Designing a nanobody against an ester cyclase from Afipia

The starting design is a nanobody that sits against loops and helices of an Afipia ester cyclase, with CDR2 at the centre of the interface. Every structure and binding effect described here is predicted by computer, and none has been measured in a laboratory.

Target sequence: MSQPVSSTRRGFLIALALAGSVTQAFAQNTGAHLEANKAVVRTVIEEVQRDGNFANFEKLFAASYVDRTAFPGFANDREGTRNVYLTLRKAFPGFRAVIHRQVAEGDLVTSHKTYHGKHLGEFNGVAPTGRDITFEAIDIMRVRDGQITDHWGVTDIGSLMRQISAR

Starting nanobody: EVQLQASGGGLVQAGGSLRLSCAASRSVSSFSFVGWYRQAPGKQRELVASINFGGYINYPDSVKGRFAISRDNAENTVYLQMNSLKPEDTAVYYCNTKLGYDRSFWGQGTQVTVSS

Predicted starting complex, target first:
């Protein structure tokens, strides 16, 4: 019966330590993982979409990257995504993204953004209008091993086209 | 909604040329994507030319160098110039436009027949 008392006392302390360790590891692992993933996505938005800085593009996007919602006629890989932003930046000097909110769960990061720019280059066959433009996007990026592997998004490209087509 | 009217099909001898036109009921510049597809007897519809809002033009290898897509914003019209036509190009040709990602609009088809 000394074994049951010691085992019970030791088992209770082990169970509390295990429960505490699992709870603490779960909370830290979840929190730290989510914040690291948000930081990767924030870095992409700030370097590429806000600043037009592609120096770290292939470091931030995995070689296996797939855009699951690529615009028709753009490739669904890293180069397709690069080309979308180069297209926008060419037509809208001063193109930049503003993050409104980000949420993370599991390996996914959702971002709500507004894009801004001035229509100073040809876009979709439309000559420069000089107009300031703004349009919204919501996207989801999967992050694995510090790199973006997948993208789903809705970008209000229709609003952009209406803004530059109005005469 | 969006209405598309394709025309310019017909009978042509191998080696000949045709120009297809697709008139749109709204500005061609309002579409994120414009394209031409074809469907031959017993085959699935396939893309033969497209241009998107980035100015990227795509052709499958079967028509590359022979077909050219273009658009005329002033006429709200999309064109397909088809040169060096082969009997294998015989199909019904359709124009397509997209708003945003996937909202597609289709014109009625125009028959192209290439005789040997």
């Amino acid at each position: 019966m000394s074994q049951p008392v010691s085992s019970t006392r030791r088992g209770f302390l082990i169970a509390l330590a295990l429960a505490g360790s699992v709870t603490q590891a779960f909370a830290q692992n979840t929190g730290a993982h989510l914040e690291a993933n948000k930081a990767v996505v924030r870095t992409v938005i700030e370097e590429v979409q806000r600043d037009g800085n592609f120096a770290n593009f292939e470091k931030l996007f995995a070689a296996s990257y797939v855009d699951r919602t690529a615009f028709p006629g753009f490739a669904n890989d890293r180069e397709g995504t690069r080309n979308v932003y180069l297209t926008l930046r060419k037509a809208f000097p001063g193109f930049r993204a503003v993050i409104h909110r980000q949420v993370a769960e599991g390996d996914l990061v959702t971002s709500h953004k507004t894009y801004h720019g001035k229509h100073l280059g040809e876009f979709n066959g439309v000559a420069p209008t000089g107009r300031d433009i703004t349009f919204e996007a919501i996207d989801i990026m999967r992050v694995r091993d510090g790199q973006i592997t997948d993208h789903w998004g809705v970008t209000d490209i229709g609003s952009l086209m209406r803004q530059i087509s109005a005469r | 909604e969006v209405q598309l009217q394709a025309s310019g099909g017909g009978l042509v001898q191998a080696g000949g040329s045709l120009r297809l036109s697709c008139a749109a009921s709204r500005s061609v510049s309002s579409f994120s994507f414009v394209g031409w597809y074809r469907q031959a007897p017993g085959k699935q519809r396939e893309l033969v030319a497209s241009i998107n809002f980035g100015g990227y033009i795509n052709y499958p290898d079967s028509v590359k160098g022979r077909f050219a897509i273009s658009r005329d914003n002033a006429e709200n019209t999309v064109y397909l110039q088809m040169n060096s036509l082969k009997p294998e190009d015989t199909a019904v040709y359709y124009c397509n436009t997209k708003l945003g990602y996937d909202r597609s609009f289709w014109g009625q088809g125009t028959q192209v027949t290439v005789s040997s």

Residues are numbered sequentially along each chain, without an antibody numbering scheme. In CDR2, Phe53 lies in a largely hydrophobic patch formed by the target's Phe71, Phe74, Thr87, Phe123, Asn124, Ile157 and Met161. The binder's Asn52 and Asn58 hydrogen-bond to the backbone of the target loop around Gly73, while Tyr56 meets target Phe74 and Asn83. CDR1 and the framework residues Arg71 and Asn73 hold a second target loop, at Asn124 and Gly125. From CDR3, Tyr101 reaches target Thr69, Phe71 and Thr155.

Each round mutates the current lead, the best design so far, and is compared with it.

1. S32R in CDR1 and N52S in CDR2 together send computed binding sharply down. Ser32 only grazes target Met161, whereas Asn52 hydrogen-bonds to the backbone of target Pro72 and Gly73. The variant has no reliable pose. Serine may be too short to keep those bonds, or arginine too large for its place, and the pair does not tell us which. The starting design remains the lead.

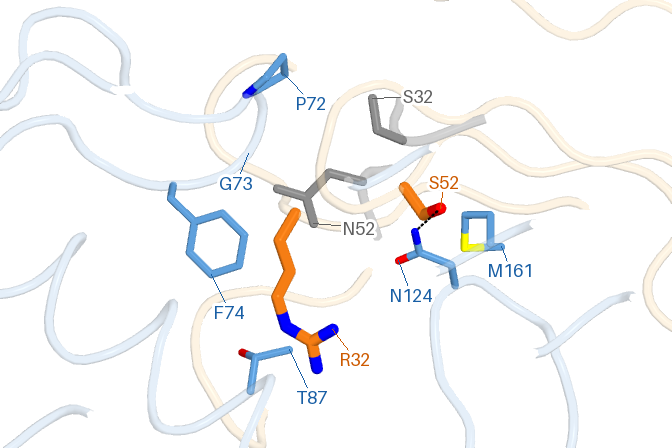
S32R and N52S near target Pro72, Gly73, Phe74 and Met161, with old side chains in gray, new ones in orange and target residues in blue. These views use one predicted model apiece and draw its polar contacts as dashes; the discussion ignores those that don't recur across predictions.

2. With N58Y in CDR2, computed binding falls a long way. Asn58 hydrogen-bonds to the backbone of target Gly73, and with tyrosine there the complex cannot be placed with confidence. Losing the bond need not be the cause, since a large, rigid ring may simply fit poorly beside this loop. We keep Asn58.

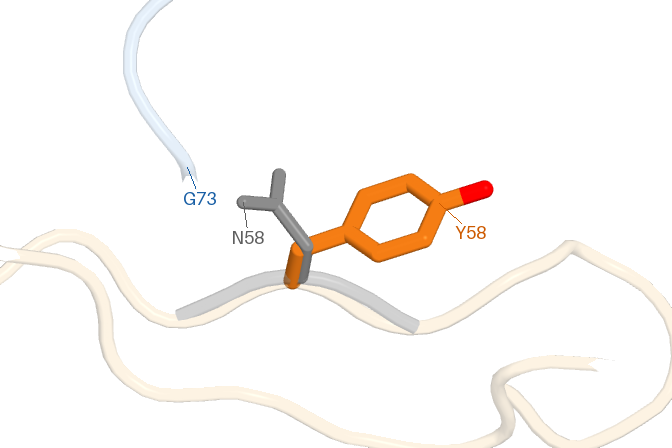
N58Y, laid onto the lead's pose, beside target Gly73.

3. N58L is paired with G100V in CDR3, and computed binding drops steeply. Leucine cannot make the side-chain bond from Asn58 to target Gly73. Gly100 lightly touches target Phe71, Pro72 and Ile157, where a branched valine could crowd the interface or restrict the bend of CDR3. With two mutations and no dependable pose, the cause stays open. Neither is kept.

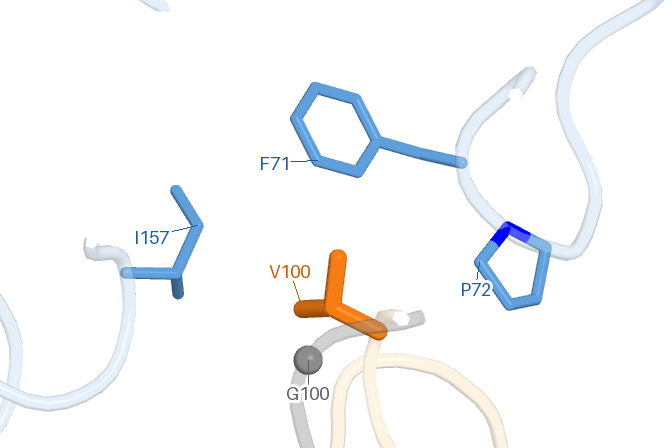
G100V near target Phe71, Pro72 and Ile157.

4. The CDR1 mutations S29K and S30N take computed binding far down. Ser29 bonds to target Asn124 through its backbone, and Ser30 just brushes target Met161. Lysine and asparagine retain those backbone atoms, so the old contacts do not explain why the predicted pose becomes unreliable. The lead is unchanged.

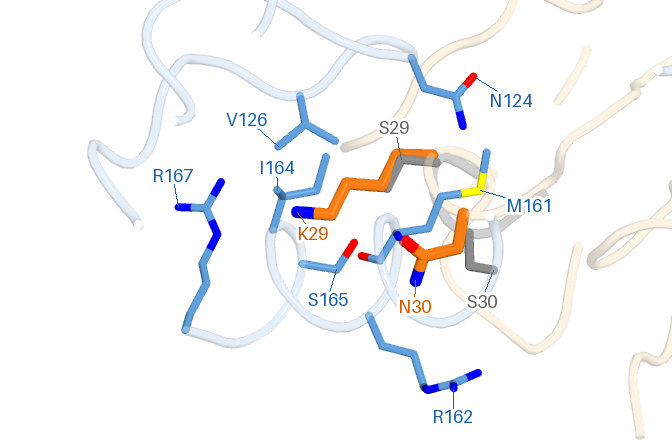
S29K and S30N, laid onto the lead's pose, near target Asn124, Met161, Arg162 and Ser165.

5. When S30L is combined with N58L, computed binding goes up. Leu30 packs against target Met161 and Arg162, offering a nonpolar surface that serine lacked, and the binder's Ser29 gains a hydrogen bond to target Ser165. Leu58 gives up the bond to target Gly73 and makes no lasting contact, so that bond is dispensable here. This casts suspicion on G100V in round 3, although it does not divide the present gain between the two leucines. Both enter the new lead.

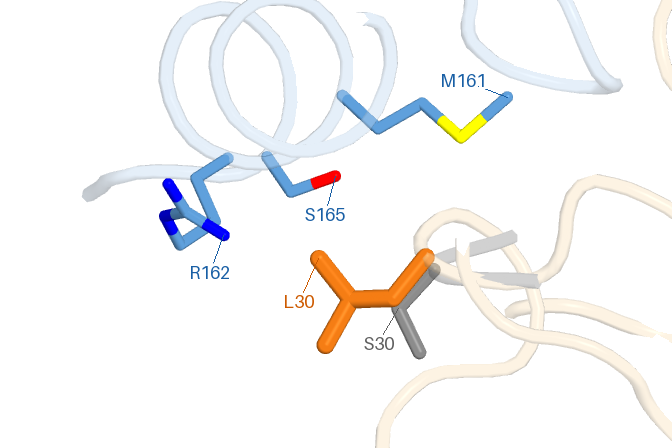
S30L beside target Met161, Arg162 and Ser165.

6. F31W and F33L, both in CDR1, bring computed binding down heavily. Phe31 makes a backbone hydrogen bond to target Asn124, and Phe33 rests on target Pro72 and Gly73. No trustworthy pose emerges. Aromatic rings stack well on proline, so leucine may be a poor substitute at 33, but the larger tryptophan could also disturb the loop. Both phenylalanines stay.

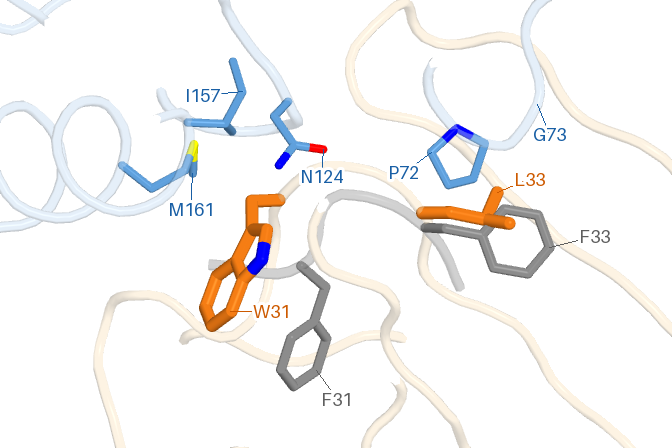
F31W and F33L near target Pro72, Gly73, Asn124 and Met161.

7. L30D leaves computed binding about level. The packing of Leu30 on target Met161 and Arg162 gives way to faint contacts between aspartate and target Asn124, Met161 and Ser165. Since a small charged residue does about as well, leucine's packing seems less important than round 5 might suggest. The lead retains Leu30.

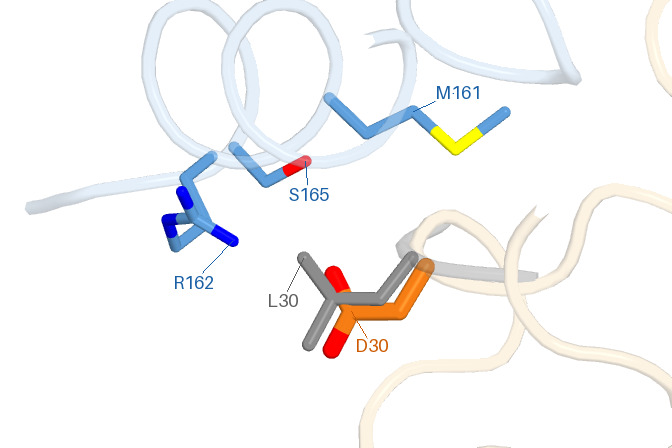
L30D beside target Met161, Arg162 and Ser165.

8. Computed binding goes far down with N52H and F53M in CDR2. Asn52 bonds to the target backbone at Pro72 and Gly73, and Phe53 nestles among target Phe71, Phe74, Phe123, Ile157 and Met161. Histidine changes the hydrogen-bonding geometry, while methionine replaces a flat ring with a flexible chain. Either could account for the lack of a credible pose, and both are discarded.

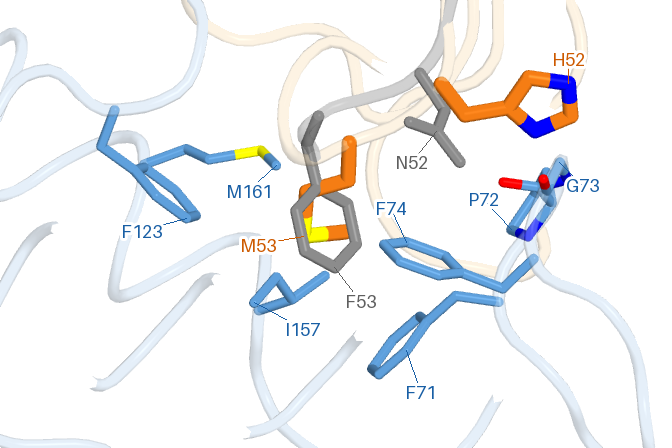
N52H and F53M, laid onto the lead's pose, among target Phe71, Pro72, Gly73, Phe74, Phe123 and Met161.

9. Y101H in CDR3 makes little difference to computed binding. Tyr101 packs on target Thr69, Phe71, Val154 and Thr155 and hydrogen-bonds to the last of these. The shorter histidine loses Val154 and Thr155, but still packs on Thr69 and Phe71 and bonds to the Thr69 backbone. Either polar ring appears adequate, and Tyr101 stays.

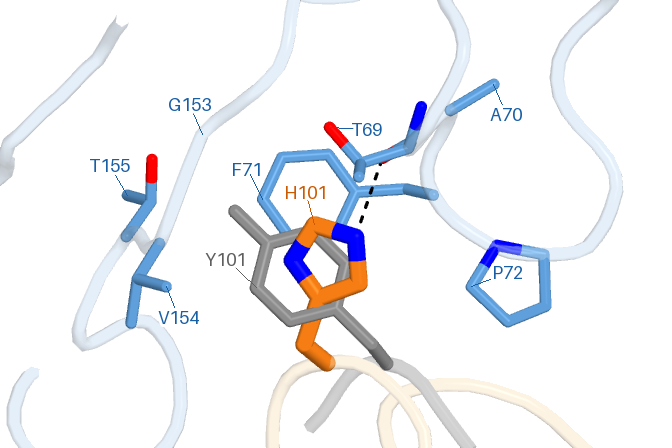
Y101H near target Thr69, Phe71, Val154 and Thr155.

10. F31T alone drives computed binding steeply down. The notable contact of Phe31 is its backbone bond to target Asn124, which threonine could also make, yet the variant finds no convincing pose. The contacts do not explain this. Perhaps the phenyl ring supports the shape of CDR1, so a side chain can matter without packing on the target. Phe31 is retained.

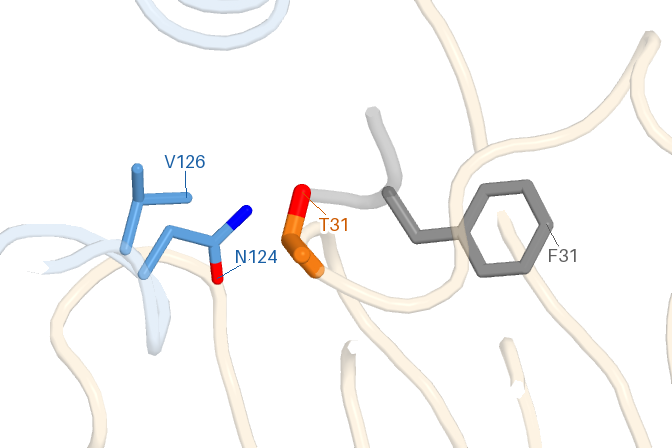
F31T, laid onto the lead's pose, near target Asn124 and Val126.

11. L30N and the CDR2 mutation G54I produce a large fall in computed binding. Leu30 lies on target Met161 and Arg162, and Gly54 barely reaches target Phe74 and Thr87. The new pose is too uncertain to read. Isoleucine branches close to the backbone and may fit badly at 54. Asn30, however, was also present in the large drop of round 4, so it remains a suspect despite the tolerance for aspartate. Neither is carried forward.

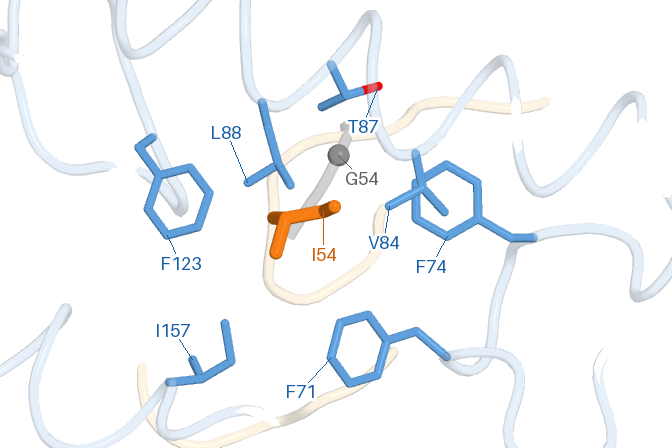
G54I near target Phe71, Phe74, Thr87, Leu88 and Phe123.

12. Under F31N and S32F, computed binding again goes down sharply. Phe31 has its backbone bond to target Asn124, and Ser32 skims target Pro72 and Met161, but the variant gives no reliable arrangement to compare. Removing the ring at 31 was already costly in round 10 and may suffice here. A bulky residue at 32 could add crowding. The lead stands.

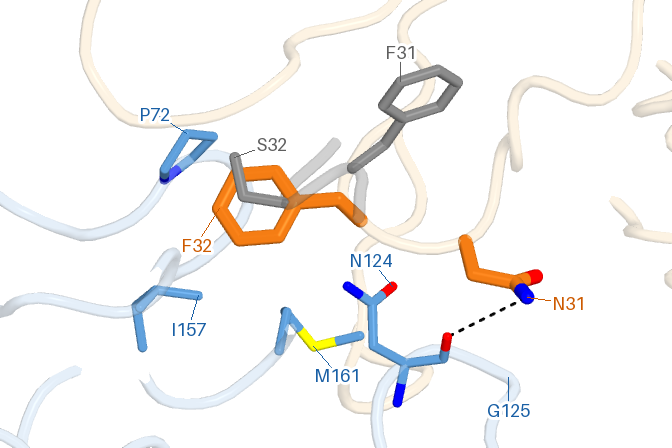
F31N and S32F near target Pro72, Asn124, Ile157 and Met161.

13. S32T moves computed binding up. Where serine only skimmed target Pro72 and Met161, threonine packs against Met161. It keeps the hydroxyl and adds one methyl group, which plausibly fills a small gap beside the nonpolar methionine. Because this mutation comes alone, we can credit it with the gain. Thr32 joins the lead.

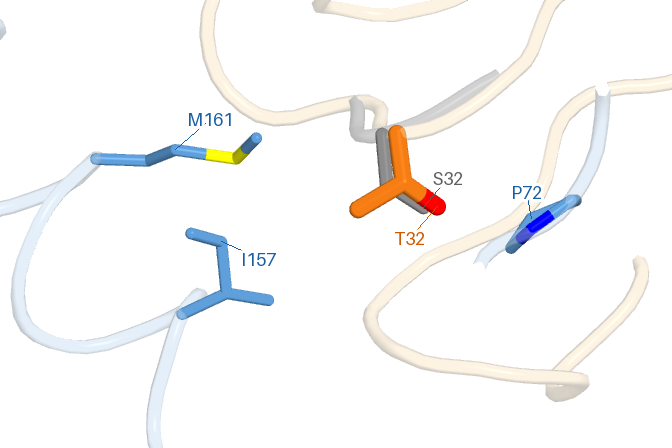
S32T beside target Pro72, Ile157 and Met161.

14. With G54F and L58K in CDR2, computed binding rises. Gly54 hardly touched the target, but Phe54 packs against its Phe71, Phe74, Leu88 and Phe123. Lys58 merely brushes target Gly73. Contacts shift elsewhere too: Thr32 gains target Phe71 and Tyr101 gains target Pro72, while Leu30 loses its packing and Ser29 its bond to target Ser165. Filling an aromatic pocket with a ring is the likeliest source of the gain, though G54F is not tested alone. Both mutations pass into the lead.

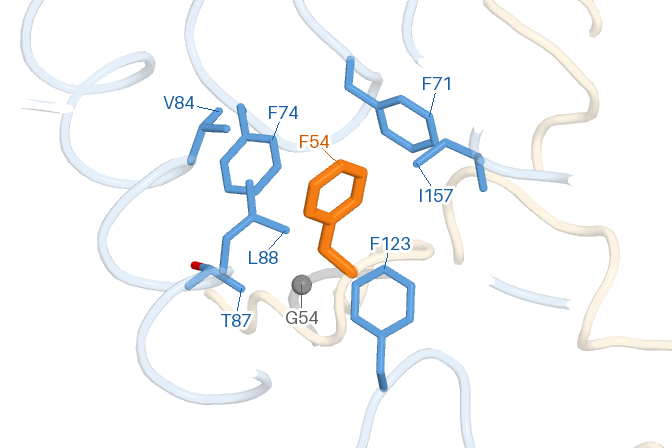
G54F among target Phe71, Phe74, Leu88 and Phe123.

15. After S29Q in CDR1, computed binding is essentially unchanged. Glutamine keeps the backbone bond to target Asn124 and adds a bond to that residue's backbone, while the binder's Asn73 gains one to target Gly125. New hydrogen bonds often replace bonds to water, which may be why they bring no clear benefit. Ser29 stays.

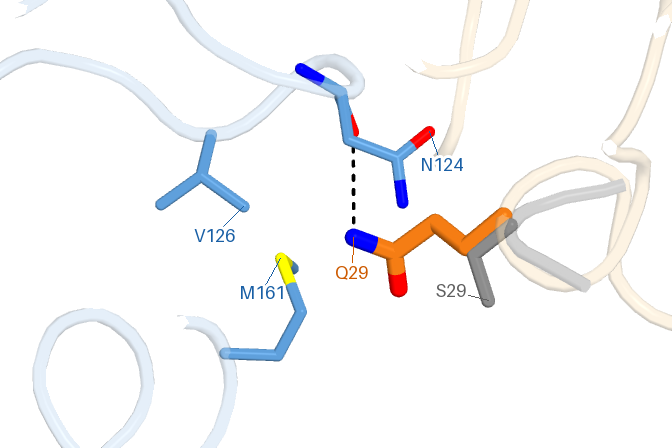
S29Q near target Asn124, Val126 and Met161.

16. F54R pulls computed binding far down. Phe54 sits among target Phe71, Phe74, Leu88 and Phe123, and with arginine no dependable pose remains. Burying a charge among these nonpolar side chains is probably costly, on top of losing the ring's packing. The lead keeps Phe54.

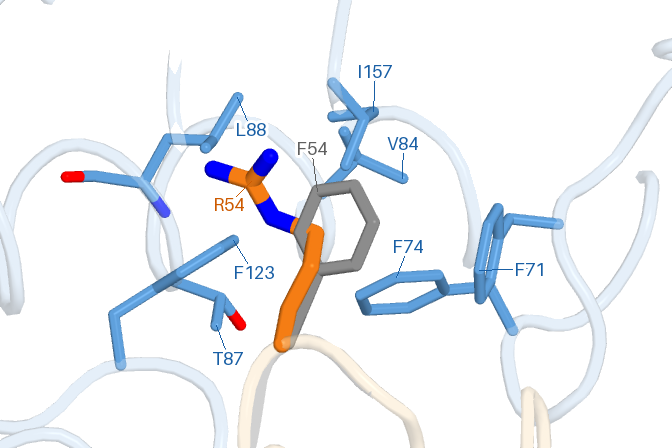
F54R, laid onto the lead's pose, among target Phe71, Phe74, Leu88 and Phe123.

17. F53Y in CDR2 with G100L in CDR3 sends computed binding down by a wide margin. Tyr53 preserves the packing of phenylalanine and adds a hydrogen bond to target Asn124. Leu100 has no steady contact where glycine grazed target Pro72. The binder's Lys98 now packs on Pro72, but Tyr101 loses both Phe71 and Pro72. Leucine may displace CDR3, consistent with the suspicion about valine in round 3, though a cost from the Tyr53 hydroxyl cannot be excluded. Neither is kept.

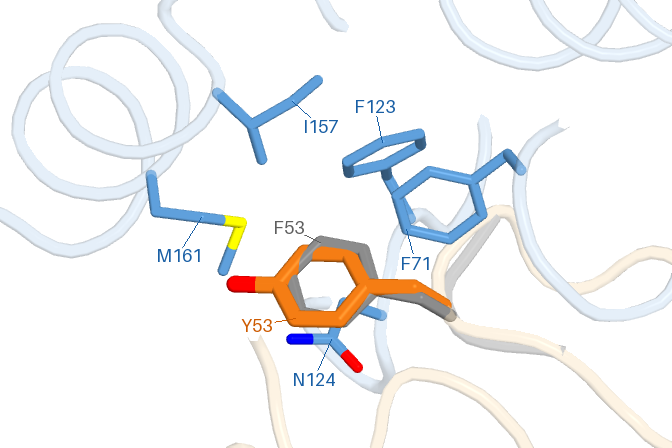
F53Y among target Phe71, Phe123, Asn124, Ile157 and Met161.

The best design overall is the lead from round 14, which differs from the start by S30L, S32T, G54F and N58K. Its computed binding is far higher than that of the starting design, and its interface is predicted with confidence.

Final nanobody: EVQLQASGGGLVQAGGSLRLSCAASRSVSLFTFVGWYRQAPGKQRELVASINFFGYIKYPDSVKGRFAISRDNAENTVYLQMNSLKPEDTAVYYCNTKLGYDRSFWGQGTQVTVSS

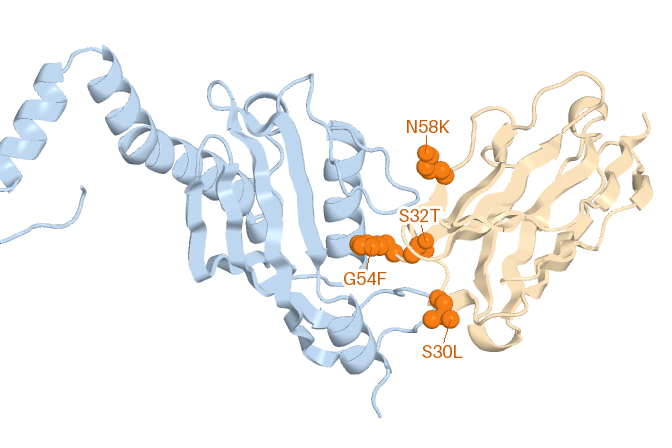
The whole final complex, with the target in pale blue, the binder in pale orange and the side chains that differ from the start as orange spheres.

What does this target want from a binder? The predictions favor aromatic packing at the centre, with Phe53 against target Phe71, Phe123, Ile157 and Met161, and Phe54 against target Phe71, Phe74, Leu88 and Phe123. They favor a small threonine at 32, which ends up on target Phe71 and Pro72, and they favor keeping Phe31, perhaps for the shape of CDR1. Phe33 and Asn52 hold the target's Pro72 loop and, like Phe53 and Gly100, seem best preserved, although all four were changed only in pairs. Around this core, Tyr56 bonds to target Asn83, and the binder's Ser29 backbone, Arg71 and Asn73 bond to target Asn124.

The edges allow some choice: serine or glutamine at 29, leucine or aspartate at 30, leucine or lysine at 58, and tyrosine or histidine at 101. The predictions argue against arginine at 54, threonine at 31 and tyrosine at 58. Less certainly, from paired mutations, they disfavor bulk at 32 or 100, asparagine at 30 and isoleucine at 54. Overall, they favor well-fitted nonpolar packing over extra hydrogen bonds at the rim.